Client: The target is mannose-6-phosphate isomerase: MKRNHLLTTGALCLALAAASCCRQAPAPQAKASAEPVSLKDHGAEPTVLNIESHTLANENFRTALWTGSNLQVTLMAIPAGGDVGLEQHHDIDQFLRVEEGTARVMMGDSEDNLDFVREVSDDYAILVPAGKWHNIVNTGDKPLKIYSIYAPAEHPHGTVHKTRQEAMEAEHHH

The starting nanobody is: QVQLQESGGGLVQAGGSLRLSCAASGSTISSNIAGWYRQAPGKQREFVAISYKTSIDYAGSVKGRFTISRDNAKNTVYLQMNSLEPEDTAVYYCNVYKGSTNYWGQGTQVTVSA

Co-folded model of the target and the binder:
Amino acid sequence: MKRNHLLTTGALCLALAAASCCRQAPAPQAKASAEPVSLKDHGAEPTVLNIESHTLANENFRTALWTGSNLQVTLMAIPAGGDVGLEQHHDIDQFLRVEEGTARVMMGDSEDNLDFVREVSDDYAILVPAGKWHNIVNTGDKPLKIYSIYAPAEHPHGTVHKTRQEAMEAEHHH
Amino acid sequence: QVQLQESGGGLVQAGGSLRLSCAASGSTISSNIAGWYRQAPGKQREFVAISYKTSIDYAGSVKGRFTISRDNAKNTVYLQMNSLEPEDTAVYYCNVYKGSTNYWGQGTQVTVSA
Repeated sequence: MKRNHLLTTGALCLALAAASCCRQAPAPQAKASAEPVSLKDHGAEPTVLNIESHTLANENFRTALWTGSNLQVTLMAIPAGGDVGLEQHHDIDQFLRVEEGTARVMMGDSEDNLDFVREVSDDYAILVPAGKWHNIVNTGDKPLKIYSIYAPAEHPHGTVHKTRQEAMEAEHHH
Repeated sequence: QVQLQESGGGLVQAGGSLRLSCAASGSTISSNIAGWYRQAPGKQREFVAISYKTSIDYAGSVKGRFTISRDNAKNTVYLQMNSLEPEDTAVYYCNVYKGSTNYWGQGTQVTVSA
């Protein structure tokens, strides 16, 4: 976060500030070549991919990316004003990582008492133990981009939910 | 069916203080998660403070300077902002989470001049 352009100058900085502004052209960023993005469930095949690029490219509420015998990777995009949905997975631990955005994480032992409350943003990990009620709410004004790992798999191979409504209609969890 | 109205924003010099209020109507919020968020121009909305039961948390950038509190009799959440810095300039939004719904106020502008 950069907030260093407030003009608080009192006196003689104008000439020097103008010269400094001329020298502050945006620097070109040296970036590695972007890897190709393939938003399909790669199944249980050996797979290496850039998870950030795939997570940022995903626009579906949920996209299964890799489904194996003992874990499943999904990508999620949660629109502004939205959430993942209050849910519980009895026999599944879940890992989530925020790649872009800000969110409120809520967890608890009952759906009426989510007393573990934390705010997260880029690069935060969220670990949800089996049986814990939880929700993740987008508190920003842009899409929240996250990826999730279920251990074991929660959704059928190749699952795509374009919207939260599709996900809620497809899922039965209590 | 919670409606939120923020107030108390304004222009203040660096080092000054402001107290923001968020009056809730339509439903009691004393048992609900409530918080403050802010958004500077061209930036993503960011977390400031959150209160739920006895749990209170702050963004690192405001910890020690800002205090969230409640008056449940008035159904109101406050943000006391001390030692304000120009970097605190933003629209401040109140948020309440109730019944799996996030309710947001329309925001109040805080401007901190050097």

Consultant: Every structure and outcome here is computed rather than measured, with binding judged from predicted interfaces.

Client: Numbering each chain sequentially, what happens with p.Ile50Val in CDR2 plus p.Tyr97Ala and p.Ser100Asp in CDR3?

Consultant: The candidate ranks lower than the start, which remains the incumbent. Neither has a reliable binding pose, so contacts cannot explain the difference.

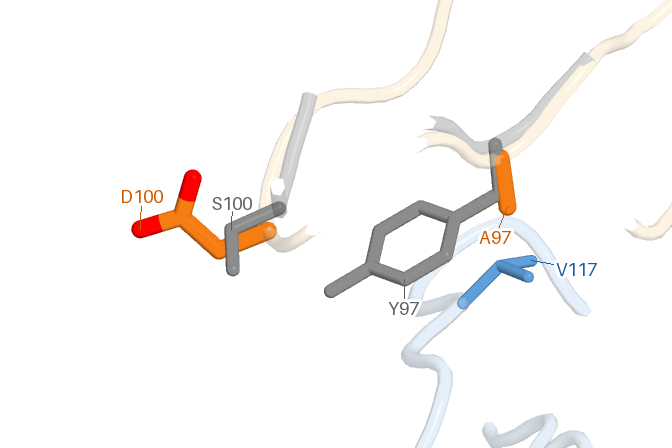
Substitutions p.Tyr97Ala and p.Ser100Asp near target Val117, with the old binder overlaid on the new pose, old side chains gray, new ones orange and target residues blue. Only one of the repeated predictions is pictured each time, with dashes for its possible hydrogen bonds; the text follows the consensus of the predictions, so the two can differ.

Client: What about p.Tyr52Ser, p.Thr54Ser and p.Ser55Asn, all in CDR2?

Consultant: Computed binding goes up, making this the incumbent. A credible pose emerges: binder Ser52 and Ser54 hydrogen-bond to target Asp115, and binder Asn55 to target Arg118. Small hydroxyl side chains suit a carboxylate, though no single substitution can take the credit.

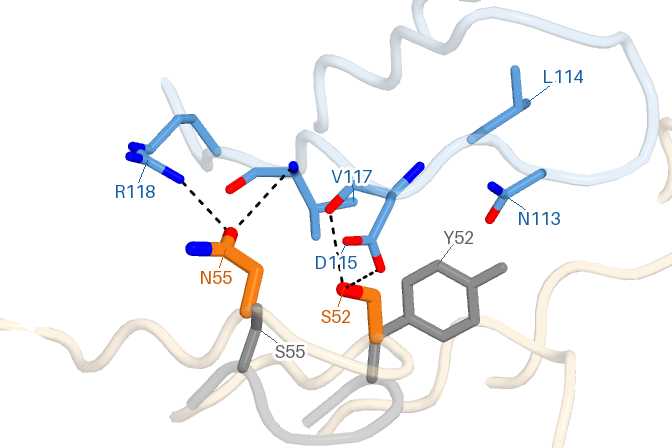
Substitutions p.Tyr52Ser and p.Ser55Asn beside target Asp115, Val117 and Arg118.

Client: And p.Tyr97Ile in CDR3?

Consultant: Predicted affinity falls sharply, and the pose becomes uncertain. The incumbent's Tyr97 rests against target Met106, Leu114 and Val137 and hydrogen-bonds to target Asn135. Isoleucine is hydrophobic too, but probably lacks the reach and polar tip needed.

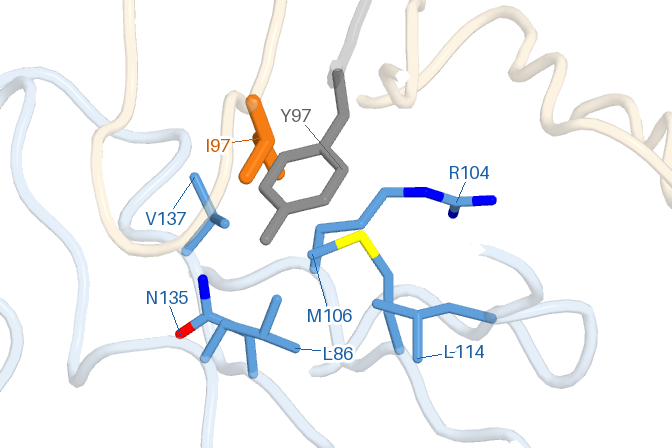
Substitution p.Tyr97Ile near target Met106, Leu114, Asn135 and Val137.

Client: Does p.Ser52Arg help CDR2?

Consultant: It is predicted to impair binding severely, leaving no dependable pose. Binder Ser52 hydrogen-bonds to both the backbone and side chain of target Asp115. Arginine offers a complementary charge but is probably too long for such close quarters.

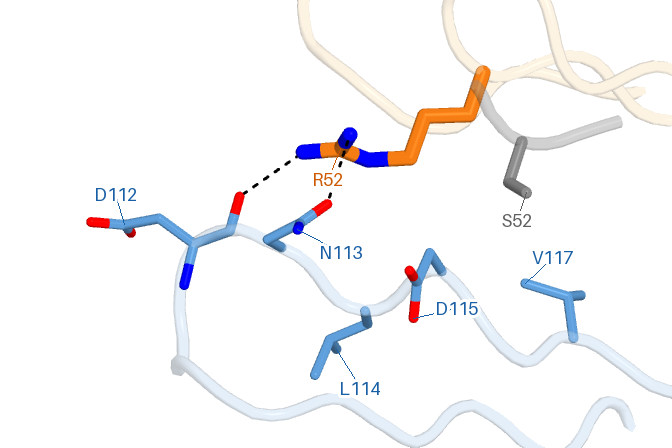
Substitution p.Ser52Arg near target Leu114, Asp115 and Val117.

Client: How does p.Tyr97Trp fare?

Consultant: It ranks far lower, with no trustworthy pose. Tryptophan is aromatic but broader than tyrosine and lacks its hydroxyl, so it may neither fit against target Met106 and Val137 nor preserve the bond to target Asn135.

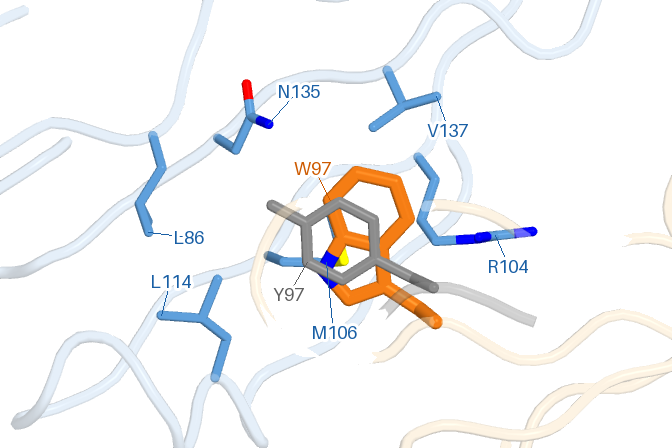
Substitution p.Tyr97Trp near target Met106, Asn135 and Val137.

Client: What does p.Asn102Leu do in CDR3?

Consultant: Predicted affinity rises substantially, and this becomes the incumbent. Asparagine hydrogen-bonded to target Arg104 and touched Val137; leucine lies against target Val137 and Thr139, a surface that plausibly prefers a nonpolar partner. Binder Ile33 and Tyr37 now engage target Arg104, although binder Gln39 loses its bond to target Asp141.

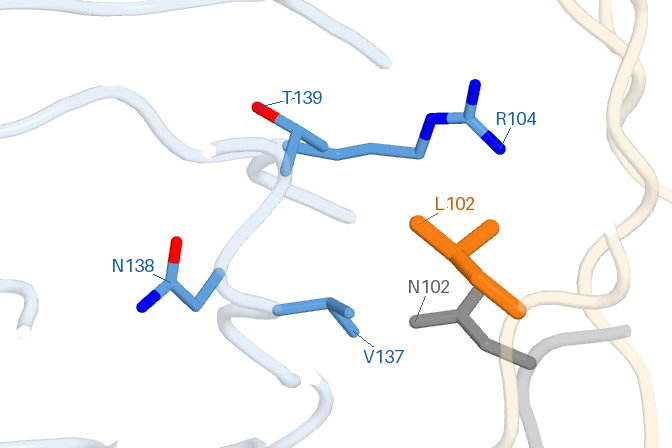
Substitution p.Asn102Leu beside target Arg104, Val137 and Thr139.

Client: What about p.Ser52Lys?

Consultant: Computed binding goes down steeply, and no convincing pose remains. Serine bonds to target Asp115 and nestles against Val117. As with arginine, positive charge apparently cannot compensate for the extra length.

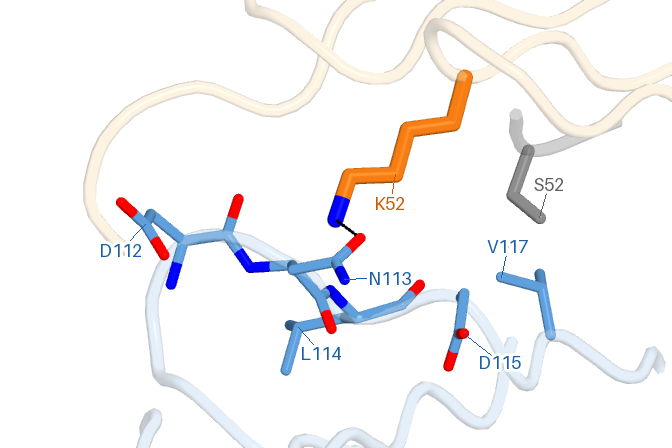
Substitution p.Ser52Lys near target Asp115 and Val117.

Client: And p.Ser100Leu in CDR3?

Consultant: Predicted affinity decreases greatly. Serine only grazes target Asp83, Leu86, Asn135 and Arg164, whereas leucine settles against Leu86. But CDR2 rearranges: binder Ser52 and Lys53 lose bonds to target Asp115, while binder Ser54 and Asn55 gain bonds to the target backbone. The added bulk may shift the whole binder.

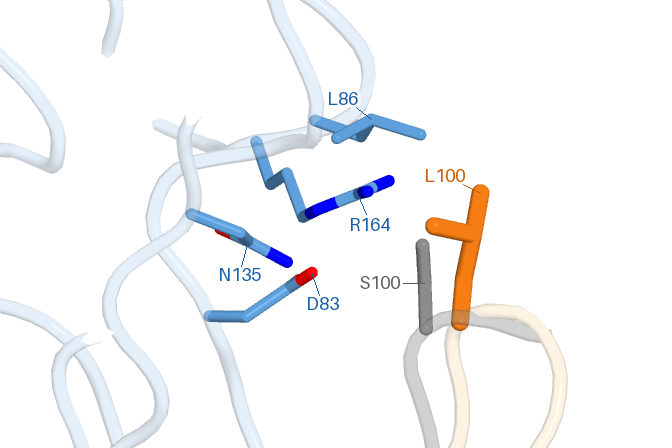
Substitution p.Ser100Leu among target Asp83, Leu86, Asn135 and Arg164.

Client: How does p.Asn55Tyr in CDR2 compare?

Consultant: It ranks lower. In the incumbent, asparagine only brushes the target; tyrosine lies against target Asp115, Phe116 and Arg118. However, binder Ser52 loses contact with target Val117, and binder Asp57 with target Arg118, suggesting that the ring displaces its neighbours.

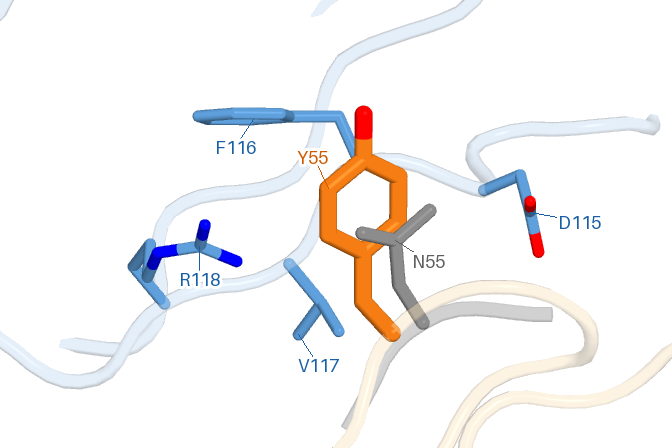
Substitution p.Asn55Tyr beside target Asp115, Phe116 and Arg118.

Client: Suppose we combine p.Ser52Pro, p.Ser100Gly and p.Leu102Gln?

Consultant: Predicted affinity falls a long way. Proline touches target Val117 but cannot donate hydrogen bonds, and binder residues 52 to 54 all lose theirs to target Asp115. Glycine makes little contact. Glutamine keeps target Val137, trading Thr139 for a bond to the Asn138 backbone. The CDR2 losses are a plausible cause, though not isolated.

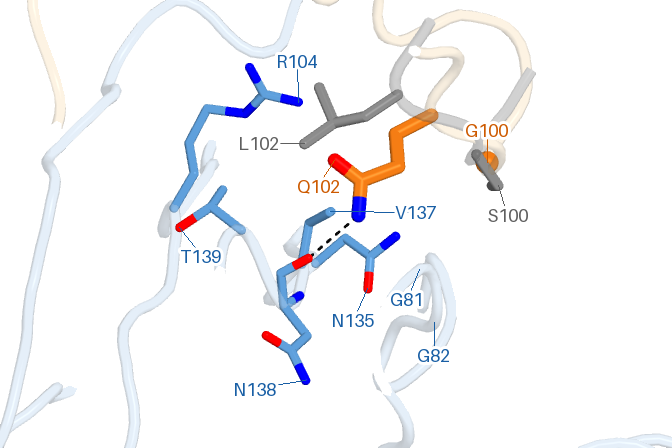
Substitutions p.Leu102Gln and p.Ser100Gly near target Asn135, Val137, Asn138 and Thr139.

Client: What about p.Ile50Val alone?

Consultant: It is predicted to improve binding and is carried forward. Isoleucine contacted target Val117 and Arg118; valine contacts target Val117 and Arg104, perhaps fitting more snugly with one carbon fewer. Its earlier appearance in a lower-ranking candidate shows how companions and background can mask a useful substitution.

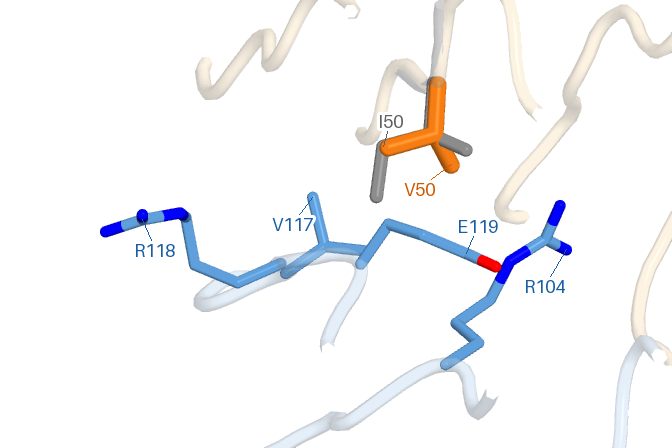
Substitution p.Ile50Val among target Arg104, Val117 and Arg118.

Client: And p.Val50Gln with p.Tyr97Leu and p.Ser100Trp?

Consultant: Computed binding goes down markedly. Glutamine exchanges target Arg104 for a hydrogen bond to Glu119, and tryptophan spreads over target Leu86, Met106, Leu114, Asn135 and Val137. Yet leucine loses the bond to target Asn135, and binder Tyr37 and Ser52 lose bonds to target Arg104 and the Asp115 backbone, respectively. Broader contact does not rescue this combination.

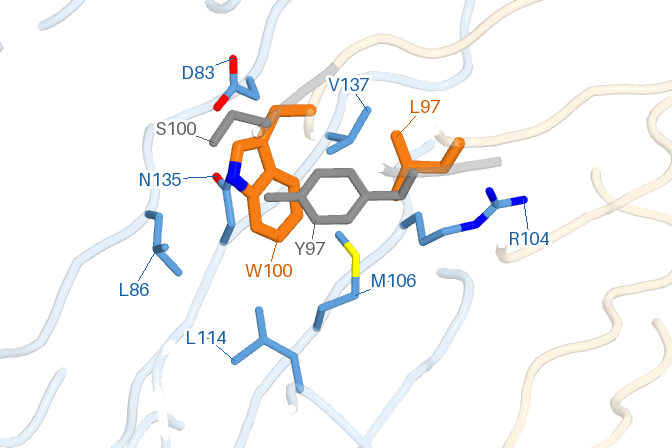
Substitutions p.Ser100Trp and p.Tyr97Leu near target Leu86, Met106, Asn135 and Val137.

Client: What does p.Ser52Asn do?

Consultant: Predicted affinity decreases sharply. Asparagine keeps the bond to the backbone of target Asp115, but both it and binder Ser54 lose bonds to that side chain. Binder Arg45 also releases target Thr139. Even modest enlargement seems to disturb the fit.

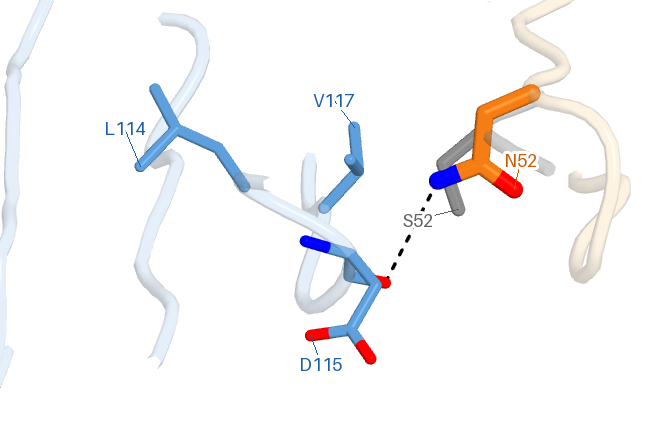
Substitution p.Ser52Asn beside target Leu114, Asp115 and Val117.

Client: How about p.Ser54Ala and p.Asp57Glu in CDR2, with p.Asn95Arg in CDR3?

Consultant: This candidate ranks much lower and has no reliable pose. Alanine removes a hydroxyl that bonds to target Asp115, glutamate lengthens a residue fitted against target Arg118 and Glu119, and arginine puts positive charge where asparagine bonded to target Arg104. Any of these could contribute.

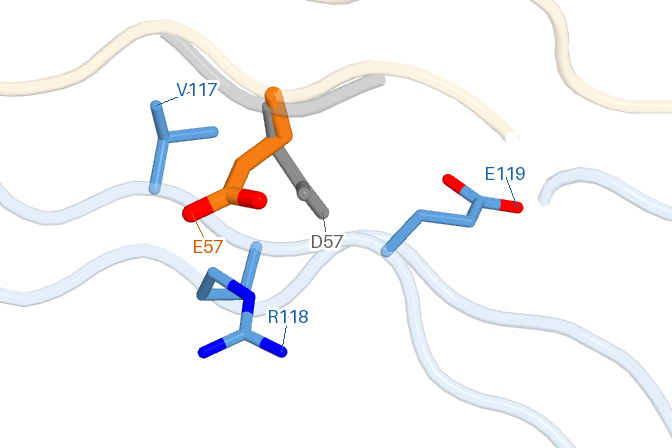
Substitution p.Asp57Glu near target Val117, Arg118 and Glu119, with the variant overlaid on the earlier design's pose.

Client: And p.Ser52Asn together with p.Asn55Asp and p.Asp57Tyr?

Consultant: Predicted affinity falls heavily. Aspartate gains a salt bridge to target Arg118 and a bond to the Val117 backbone, while tyrosine covers target Arg118 and Glu119 but loses the Glu119 backbone bond. Binder Asn52 bonds to the backbone of target Leu114 instead of Asp115, and binder Ser54 loses an Asp115 bond. Since p.Ser52Asn fares badly alone, the other two are hard to judge.

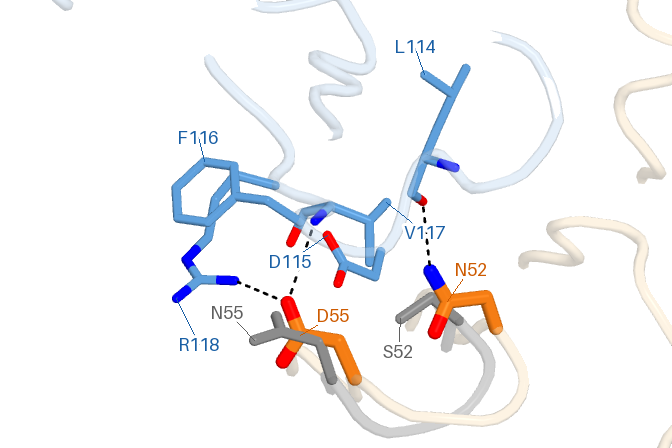
Substitutions p.Ser52Asn and p.Asn55Asp along target Leu114, Asp115, Val117 and Arg118.

Client: What happens with p.Ser52Arg, p.Asn95Glu and p.Tyr97Arg?

Consultant: They are predicted to impair binding greatly, and the pose is unresolved. Glutamate might pair with target Arg104, but the arginines replace the serine holding target Asp115 and the tyrosine covering target Met106 and Val137, so its own effect is unknown.

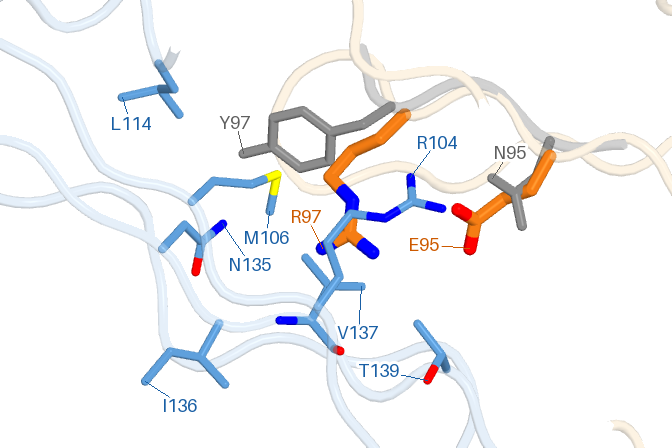
Substitutions p.Tyr97Arg and p.Asn95Glu near target Arg104, Met106 and Val137, with the variant overlaid on the earlier design's pose.

Client: How does p.Asn55Trp rank?

Consultant: Far lower than the incumbent. Where asparagine makes only glancing contact, tryptophan leans on target Asp115, Phe116 and Arg118. Binder Tyr37 switches its hydrogen bond from target Arg104 to Thr139, suggesting that a bulky ring again unsettles the interface.

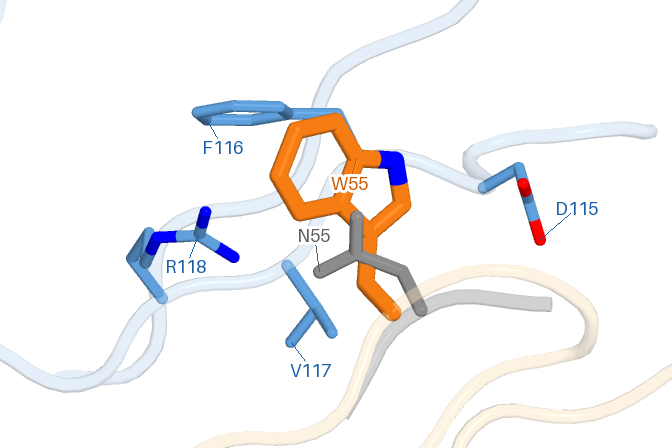
Substitution p.Asn55Trp beside target Asp115, Phe116 and Arg118.

Client: And p.Tyr97His?

Consultant: Computed binding goes down, though less drastically than with isoleucine or tryptophan on an earlier incumbent. Histidine retains target Met106 and Val137 but hydrogen-bonds to target Arg104 instead of Asn135, while binder Tyr37 loses Arg104. The smaller polar ring seems only a partial stand-in.

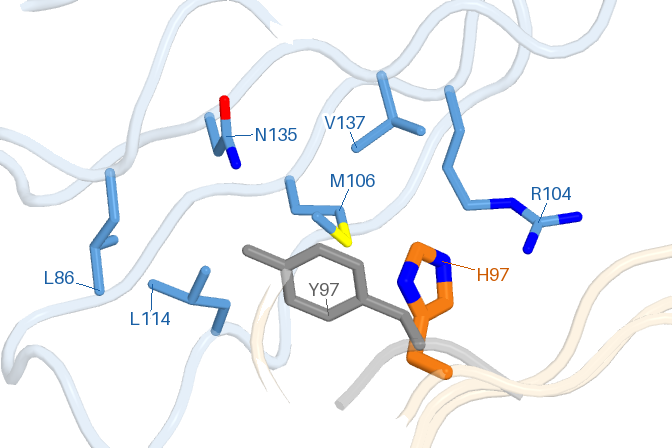
Substitution p.Tyr97His among target Arg104, Met106, Asn135 and Val137.

Client: Which design comes out best overall?

Consultant: The one carrying p.Ile50Val, p.Tyr52Ser, p.Thr54Ser, p.Ser55Asn and p.Asn102Leu, which ranks far higher than the start and has a confidently predicted interface: QVQLQESGGGLVQAGGSLRLSCAASGSTISSNIAGWYRQAPGKQREFVAVSSKSNIDYAGSVKGRFTISRDNAKNTVYLQMNSLEPEDTAVYYCNVYKGSTLYWGQGTQVTVSA

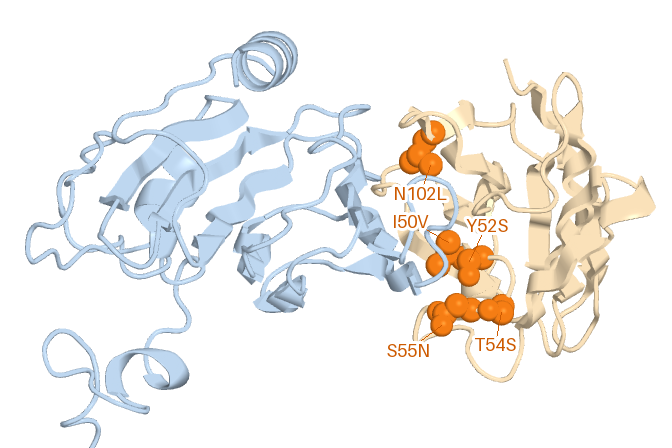
The whole final complex, with the target pale blue, the binder pale orange and side chains that differ from the start as orange spheres.

Client: So what does this target want from a binder?

Consultant: The predictions favor small hydroxyl side chains at binder positions 52 and 54, which join the Lys53 backbone in holding target Asp115. They favor tyrosine at 97, covering target Met106 and Val137 while bonding to Asn135, and compact hydrophobic residues at 50 and 102: valine against target Arg104 and Val117, leucine against target Val137.

Around these, binder Ile33, Tyr37 and Asn95 engage target Arg104, binder Tyr37, Phe47 and Asp57 meet target Glu119, and binder Arg45 bonds to the backbone of target Thr139. These supporting residues are never varied singly, so their preferences are less certain.

The predictions argue against anything larger than serine at binder position 52, replacing Tyr97, large rings at 55 and bulk at 100. Extra contact or a complementary charge tends to rank lower when it comes at the expense of the existing fit.